A tryptophan on a helix, flanked by a lysine and an arginine, marks this site on a DUF952 domain-containing protein from Marinobacter. The surface continues across a loop phenylalanine, a strand and the hydrophobic C-terminal tail. The binder is a nanobody, numbered sequentially along its chain rather than by an antibody scheme. Nothing here has been made or assayed, so every structure and every effect on binding is a prediction.

Target sequence: MEVRHLYRVISAKGWWKAHRSGVIEPCQADRRAGLMHLSTRDQVEAVAVQHFSASEFPVVVELDVDHFRDDLHWQAPTMSLPGGSPMLRGSCIDMGWVSGLHLLLFSEQNGNPRCTMKAERLDWVL

Starting nanobody: QVQLQESGGGLVQAGGSLRLSCAASGSSFRILIMGWYRQAPGKEREFVAGILIGDVKNYADSVKGRFTISRDNDTVYLQMNSLKPEDTAVYYCAADVKWTSSDDDDFDYWGQGTQVTVSS

A model of the two together, with the target as the first chain:
């Protein structure tokens, strides 16, 4: 079964750099792995809370998989990524693959940090 | 070049209030993020509150419900209510701009800090 969309959580600063340059560049974890980390929709909020701080104002980039399907590699589940993770072969994500942008809102539930991806798409083409 | 100038620090009794301001000047660059950090003696600098363009706000858990961040153009404010002795620290303003070339996680600009002291 082929998914239609995959996701990349990046900082607000990272989004504006990518918008200007045309690509989303690898983070340190991507450079260590030699692959670009992506997320499924169900993984987005956990990845955001685990890897980003509220001060970075992370956002969710939606990517149309039809542009890069042949370059995907699905990593098996690990302790830190229990659902596994889609990995993109390559050194950057092309902004031409972007089909949407969503805000993440940070909150707290029962003393635990949470974040929620808003369903409404952002229009940050400024 | 963006310059950040904090003001509004001082001495206040527990339960009191202070309002910090941070004015950004020196360039027509649009501020993407402004935020407040604090550092108490012998402790690491910690995030307090931040505001993104479009008025999206985030707070540290220790200040939620007591502190409010707001923005008027290139000036950001931190309203601090119900202050506790534990809020005693030097408060720093920090900013990122839209047109940065920086690849690191550090903010583009920092202020010099303003002392907040809460007496019991």
């Amino acid at each position: 079964m082929e998914v239609r969309h995959l996701y990349r959580v990046i900082s607000a600063k990272g989004w504006w750099k990518a918008h200007r340059s045309g690509v989303i560049e690898p983070c340190q974890a991507d450079r260590r792995a030699g692959l670009m980390h992506l997320s499924t929709r169900d993984q987005v909020e956990a990845v955001a809370v685990q890897h980003f701080s509220a001060s970075e104002f992370p956002v969710v980039v939606e990517l149309d998989v039809d542009h890069f399907r042949d370059d995907l590699h699905w990593q098996a589940p690990t302790m830190s990524l229990p659902g596994g993770s889609p990995m993109l072969r390559g050194s950057c994500i092309d902004m031409g693959w972007v089909s949407g942008l969503h805000l993440l809102l940070f909150s707290e539930q029962n003393g635990n940090p949470r974040c929620t991806m808003k369903a409404e798409r952002l229009d940050w083409v400024l | 070049q963006v310059q950040l100038q904090e003001s509004g620090g001082g001495l206040v009794q527990a339960g009191g209030s202070l309002r910090l301001s941070c004015a950004a000047s020196g360039s027509s660059f649009r501020i993407l993020i402004m935020g407040w950090y604090r550092q108490a003696p012998g402790k690491e600098r910690e995030f307090v509150a931040g505001i993104l363009i479009g008025d999206v706000k985030n707070y540290a858990d220790s200040v939620k419900g007591r502190f409010t961040i707001s923005r008027d153009n290139d000036t950001v404010y931190l309203q601090m209510n119900s202050l506790k002795p534990e809020d005693t620290a030097v408060y720093y303003c920090a900013a990122d701009v839209k047109w940065t070339s920086s690849d690191d996680d550090d903010f583009d600009y920092w202020g010099q800090g303003t002392q907040v002291t809460v007496s019991s």

In the starting model, the nanobody's CDR1 lays Leu32 against the target's Ala12, Lys13 and Trp16. Its Ile33, with Leu52, Val56 and Asn58 from CDR2, gathers around the target's Phe57, while framework Phe47 rests on the target's Ser55. CDR3 faces the helix, where its Asp96 and Asp108 both pair with Lys13. This is our first baseline, the best design so far, on which each new design is built and against which it is judged.

We begin with N58R/D104G. The binder's Asn58 donates a hydrogen bond to the backbone of the target's Ala54 and lies against Ala54 and Phe57, while Asp104, in CDR3, has no lasting contact. Predicted affinity is lower, and the substitutions are dropped. The model cannot place this variant reliably, so there are no new contacts to read. Losing the hydrogen bond or loosening CDR3 with a glycine could each be responsible.

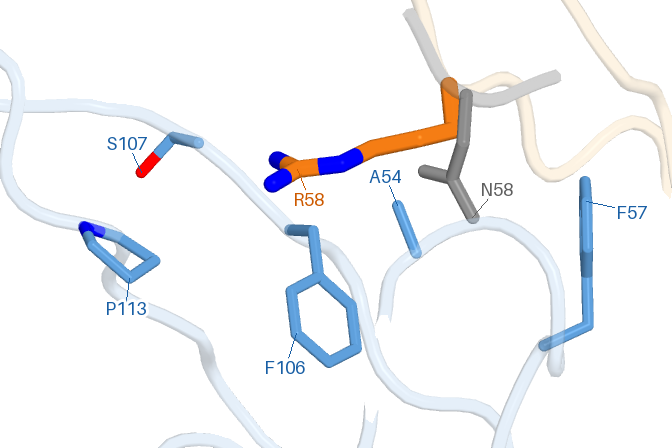
N58R near the target's Ala54, Phe57 and Phe106, with the old side chain in gray, the new one in orange and target residues in blue. The close-ups each come from a single predicted structure, whose polar contacts are dashed; a bond that most other predictions lack is treated as absent in the text.

D96H replaces the CDR3 aspartate that lies against the target's Lys13 and forms a salt bridge with it. This design is less likely to bind, by the model, and it has no well-defined position on the target. A mostly neutral histidine cannot replace the charge pair, and in this setting apparently nothing compensates.

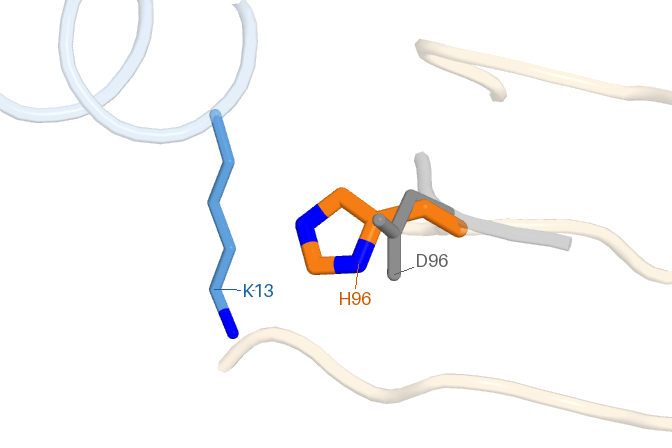
D96H beside the target's Lys13.

Next comes I53M/T100W. Ile53 in CDR2 makes no consistent contact, and Thr100 in CDR3 hydrogen-bonds through its backbone to the target's Arg20. The result is expected to be a weaker binder, and its placement is uncertain. A bulky indole might shift the backbone that meets Arg20, but the methionine could equally be at fault.

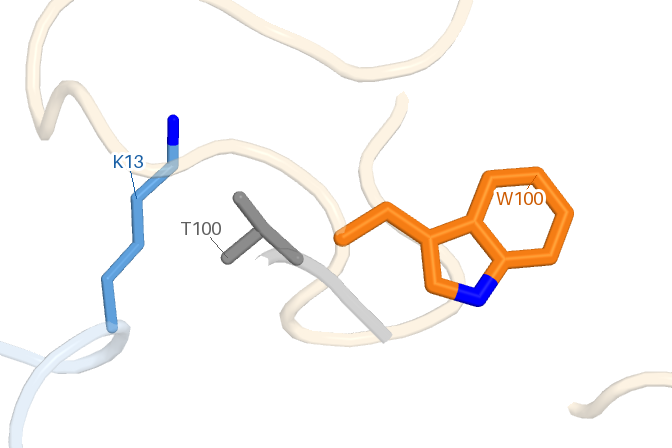
T100W, shown with the target's Lys13.

D96H/K98R brings back the histidine along with a second CDR3 substitution. Asp96 pairs with the target's Lys13, as before, and Lys98 lies along the target's Trp16. Predicted affinity is higher, and this becomes the baseline. The nanobody shifts on the target, with His96 now against both Lys13 and Trp16. Arg98 hydrogen-bonds to the backbone of the target's terminal Leu126, although it also sits near the like-charged Arg20. Elsewhere, the binder's Ile33 and Leu52 reach Trp16, and its Asp106 gains a salt bridge with Arg20. Better burial of the tryptophan plausibly repays the lost charge pair. Since D96H alone fares worse, the arginine matters here, but we cannot tell whether it would help without the histidine.

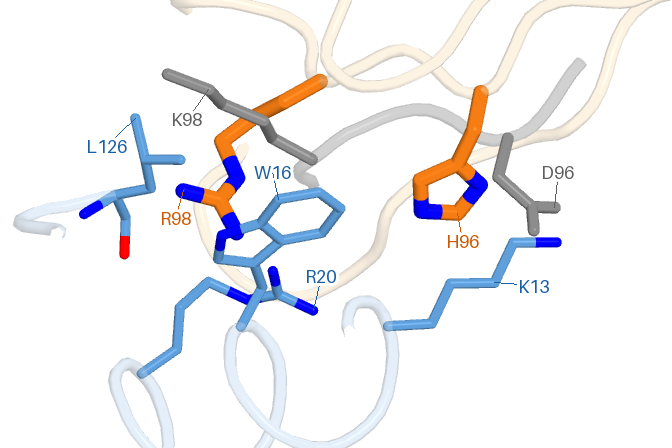
D96H/K98R among the target's Lys13, Trp16, Arg20 and Leu126.

D103Y alters a CDR3 aspartate that has no persistent partner in the shifted complex. By the model, binding becomes much less likely, and no dependable arrangement emerges. Direct contacts do not explain this. The aspartate may help shape the loop, or contribute to the negative charge facing the basic helix.

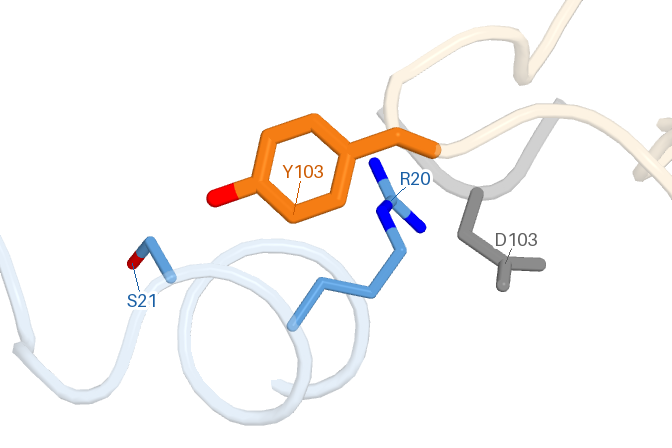
D103Y, overlaid on the baseline's pose, near the target's Arg20 and Ser21.

N58S shortens the CDR2 residue that still bonds to the backbone of the target's Ala54 and touches Phe57. Predicted affinity falls sharply, and the model no longer settles on a complex. Serine can donate a hydrogen bond, but it is probably too short to reach the same partner or cover the same surface.

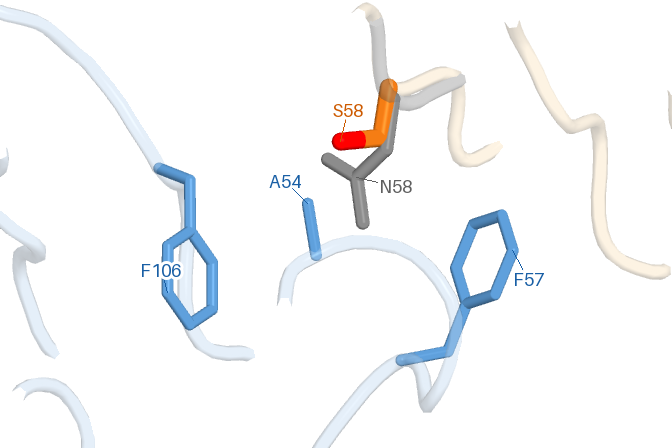
N58S, overlaid on the baseline's pose, with the target's Ala54, Phe57 and Phe106.

With R30K we move to CDR1, where Arg30 only grazes the target's Leu126. Predicted affinity is essentially unchanged, and the baseline keeps its arginine. Lysine makes the same glancing contact, as one might expect when one long cation replaces another at the rim of an interface.

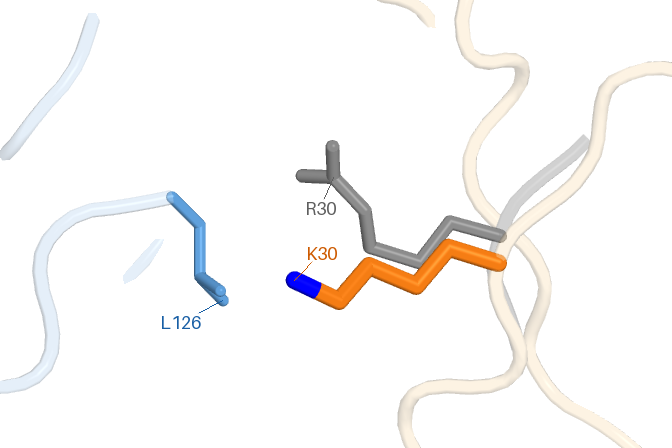
R30K next to the target's Leu126.

N58F/D105E combines another replacement of Asn58, the partner of the target's Ala54 and Phe57, with a longer acid at CDR3's Asp105, which just brushes the target's Arg20. We expect a much weaker binder, and the model offers no trustworthy geometry. A rigid ring with no hydrogen-bond donor may suit position 58 poorly, though the glutamate's share of the loss is unknown.

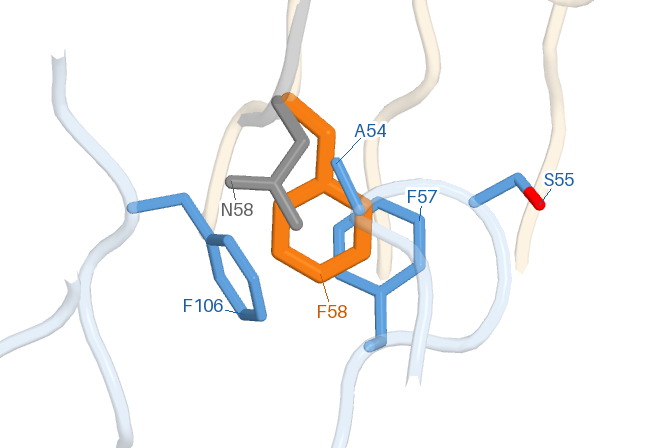
N58F, overlaid on the baseline's pose, near the target's Ala54, Ser55, Phe57 and Phe106.

D106Y exchanges the binder's Asp106, which forms a salt bridge with the target's Arg20, for an aromatic residue. The model makes this design far less likely to bind and cannot position it with confidence. Tyrosine can stack against an arginine, but it lacks the charge and needs much more room, and either difference could account for the loss.

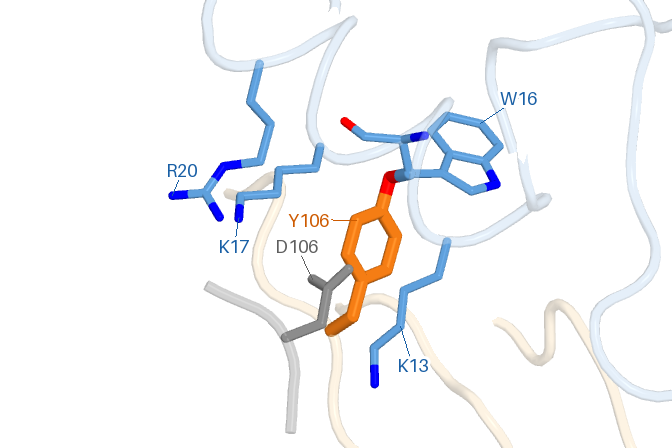
D106Y facing the target's Lys13, Trp16, Lys17 and Arg20.

L32H changes the CDR1 leucine resting on the target's Trp16. Predicted affinity is much lower, with no clear binding mode. A polar, flat imidazole is presumably a poor stand-in for a branched hydrocarbon on this part of the indole.

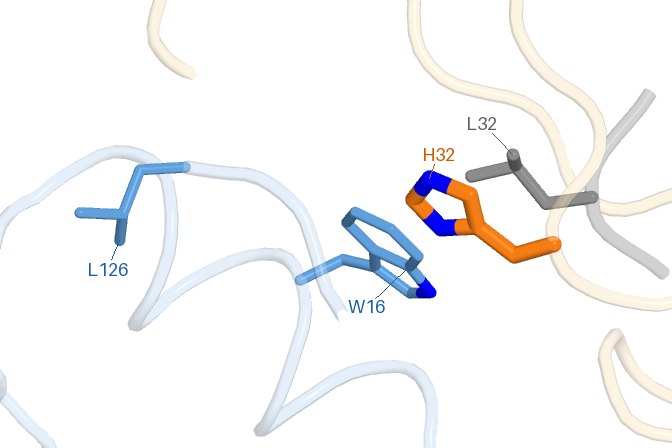
L32H with the target's Trp16 and Leu126.

G50F adds a large side chain in CDR2, where Gly50 is in marginal contact with the target's Phe57. This is expected to be a far weaker binder, and its orientation is unresolved. The glycine probably leaves space that Phe57 and the surrounding binder side chains need, so an added ring would crowd them.

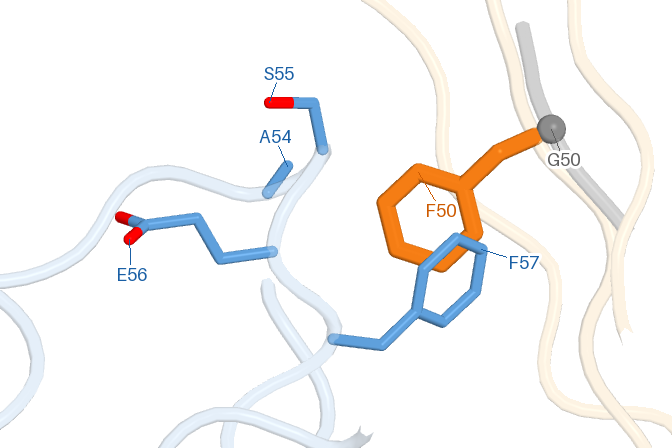
G50F, overlaid on the baseline's pose, beside the target's loop from Ala54 to Phe57.

N58R now returns by itself, on the D96H/K98R baseline, again replacing the asparagine that bonds to the target's Ala54 and lies against Phe57. The design is more likely to bind, by the model, and is carried forward. Arg58 gives up the backbone hydrogen bond but keeps contact with Ala54 and Phe57 and extends to the target's Phe106. The binder's Lys64 gains a salt bridge with the target's Glu108, while its Val56 loses touch with Phe57. So the hydrogen bond is dispensable, and a long, flexible side chain seems able to bridge the two phenylalanines. The earlier loss with N58R/D104G could reflect either the glycine or the original CDR3.

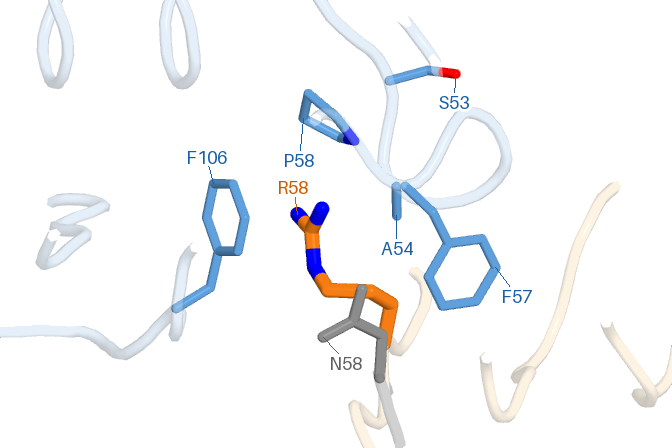
N58R among the target's Ser53, Ala54, Phe57, Pro58 and Phe106.

D106E lengthens the binder's acidic partner for the target's Arg20 by one methylene. Predicted affinity drops a long way. Glu106 still makes the salt bridge, but the binder's Leu52 loses the target's Trp124, and the backbone of its Asp104 loses a hydrogen bond to Arg20. The longer acid appears to hold the charge pair at the expense of the surrounding fit. Taken with the tyrosine result, this suggests that length matters here, and charge alone is not enough.

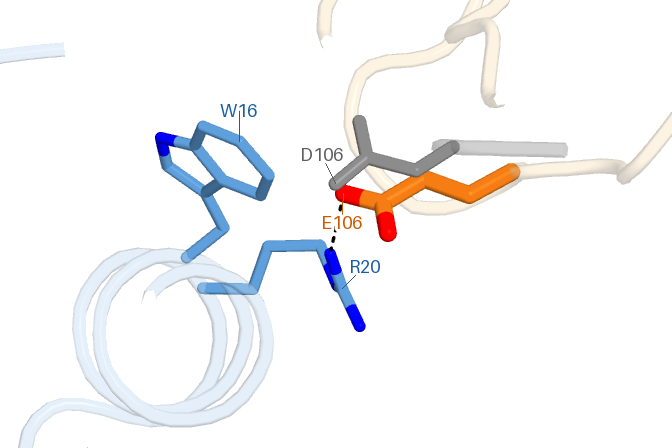
D106E with the target's Trp16 and Arg20.

V56I adds a methyl group to the CDR2 valine that touches the target's Leu103. By the model, this design is much less likely to bind, and it finds no reliable seat on the target. A tight space could explain it, but the known contacts hardly account for so large an effect.

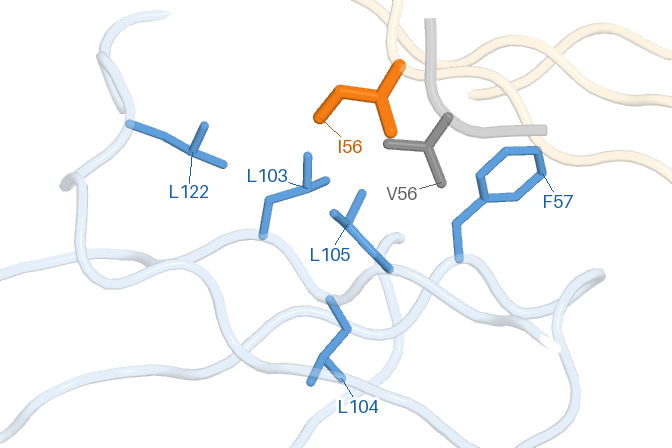
V56I near the target's Phe57, Leu103, Leu104, Leu105 and Leu122.

L32P revisits the binder's leucine on the target's Trp16. A much weaker binder is expected, and the modelled complex is again ill-defined. Proline is nonpolar, but it has less reach and constrains the CDR1 backbone. With the histidine result, this points to a need for leucine's shape as well as its hydrophobicity.

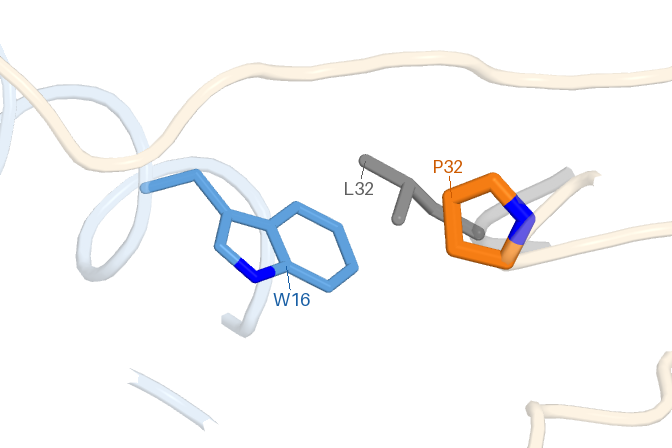
L32P, overlaid on the baseline's pose, against the target's Trp16.

W99F trims a CDR3 tryptophan that lay on the target's Arg20 at the start but has no steady contact in this baseline. Predicted affinity rises, and the substitution is kept. Phe99 makes no steady contact either. The gains are elsewhere: the binder's Leu32 and Ile53 reach the target's Val125, and its Ile33 meets Lys13. The effect looks indirect, perhaps because a smaller ring lets the loops settle closer to the target.

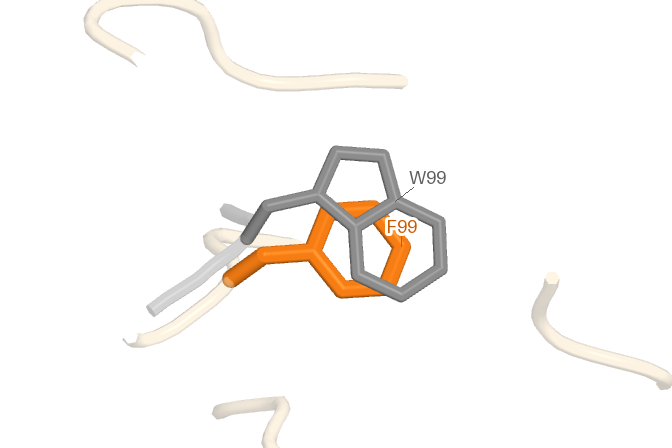
W99F, with no target residue close enough to be drawn.

The best design overall is therefore N58R/D96H/K98R/W99F. Its predicted affinity is far higher than that of the starting nanobody, though the model is only moderately confident of the interface.

Final nanobody: QVQLQESGGGLVQAGGSLRLSCAASGSSFRILIMGWYRQAPGKEREFVAGILIGDVKRYADSVKGRFTISRDNDTVYLQMNSLKPEDTAVYYCAAHVRFTSSDDDDFDYWGQGTQVTVSS

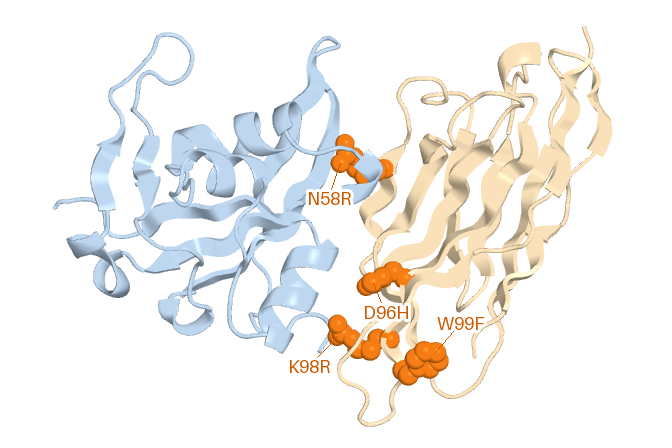
The final complex, with the target in pale blue, the binder in pale orange and the substituted side chains as orange spheres.

What the predictions favor on this target is close hydrophobic cover of Trp16 and Phe57. The binder's Leu32, Ile33, Leu52 and His96 surround the tryptophan, while Ile33, Leu52, Val56 and Arg58 meet the phenylalanine, with Arg58 reaching on to Phe106. The target's tail offers Trp124 and Val125 to aliphatic side chains at binder positions 32, 52 and 53. It also offers a backbone hydrogen bond to Arg98, made at Val125 in the final model. The basic helix is best answered by short acids, with the binder's Asp106 on Arg20 and Asp108 on Lys13.

The models favor His96 in company with Arg98, a long, flexible residue at 58 on that background, and phenylalanine over tryptophan at 99, while position 30 accepts either lysine or arginine. They argue against histidine or proline at 32, serine at 58, added bulk at 50 or 56, an aromatic in place of Asp103 or Asp106, and even the modest lengthening of Asp106 to glutamate.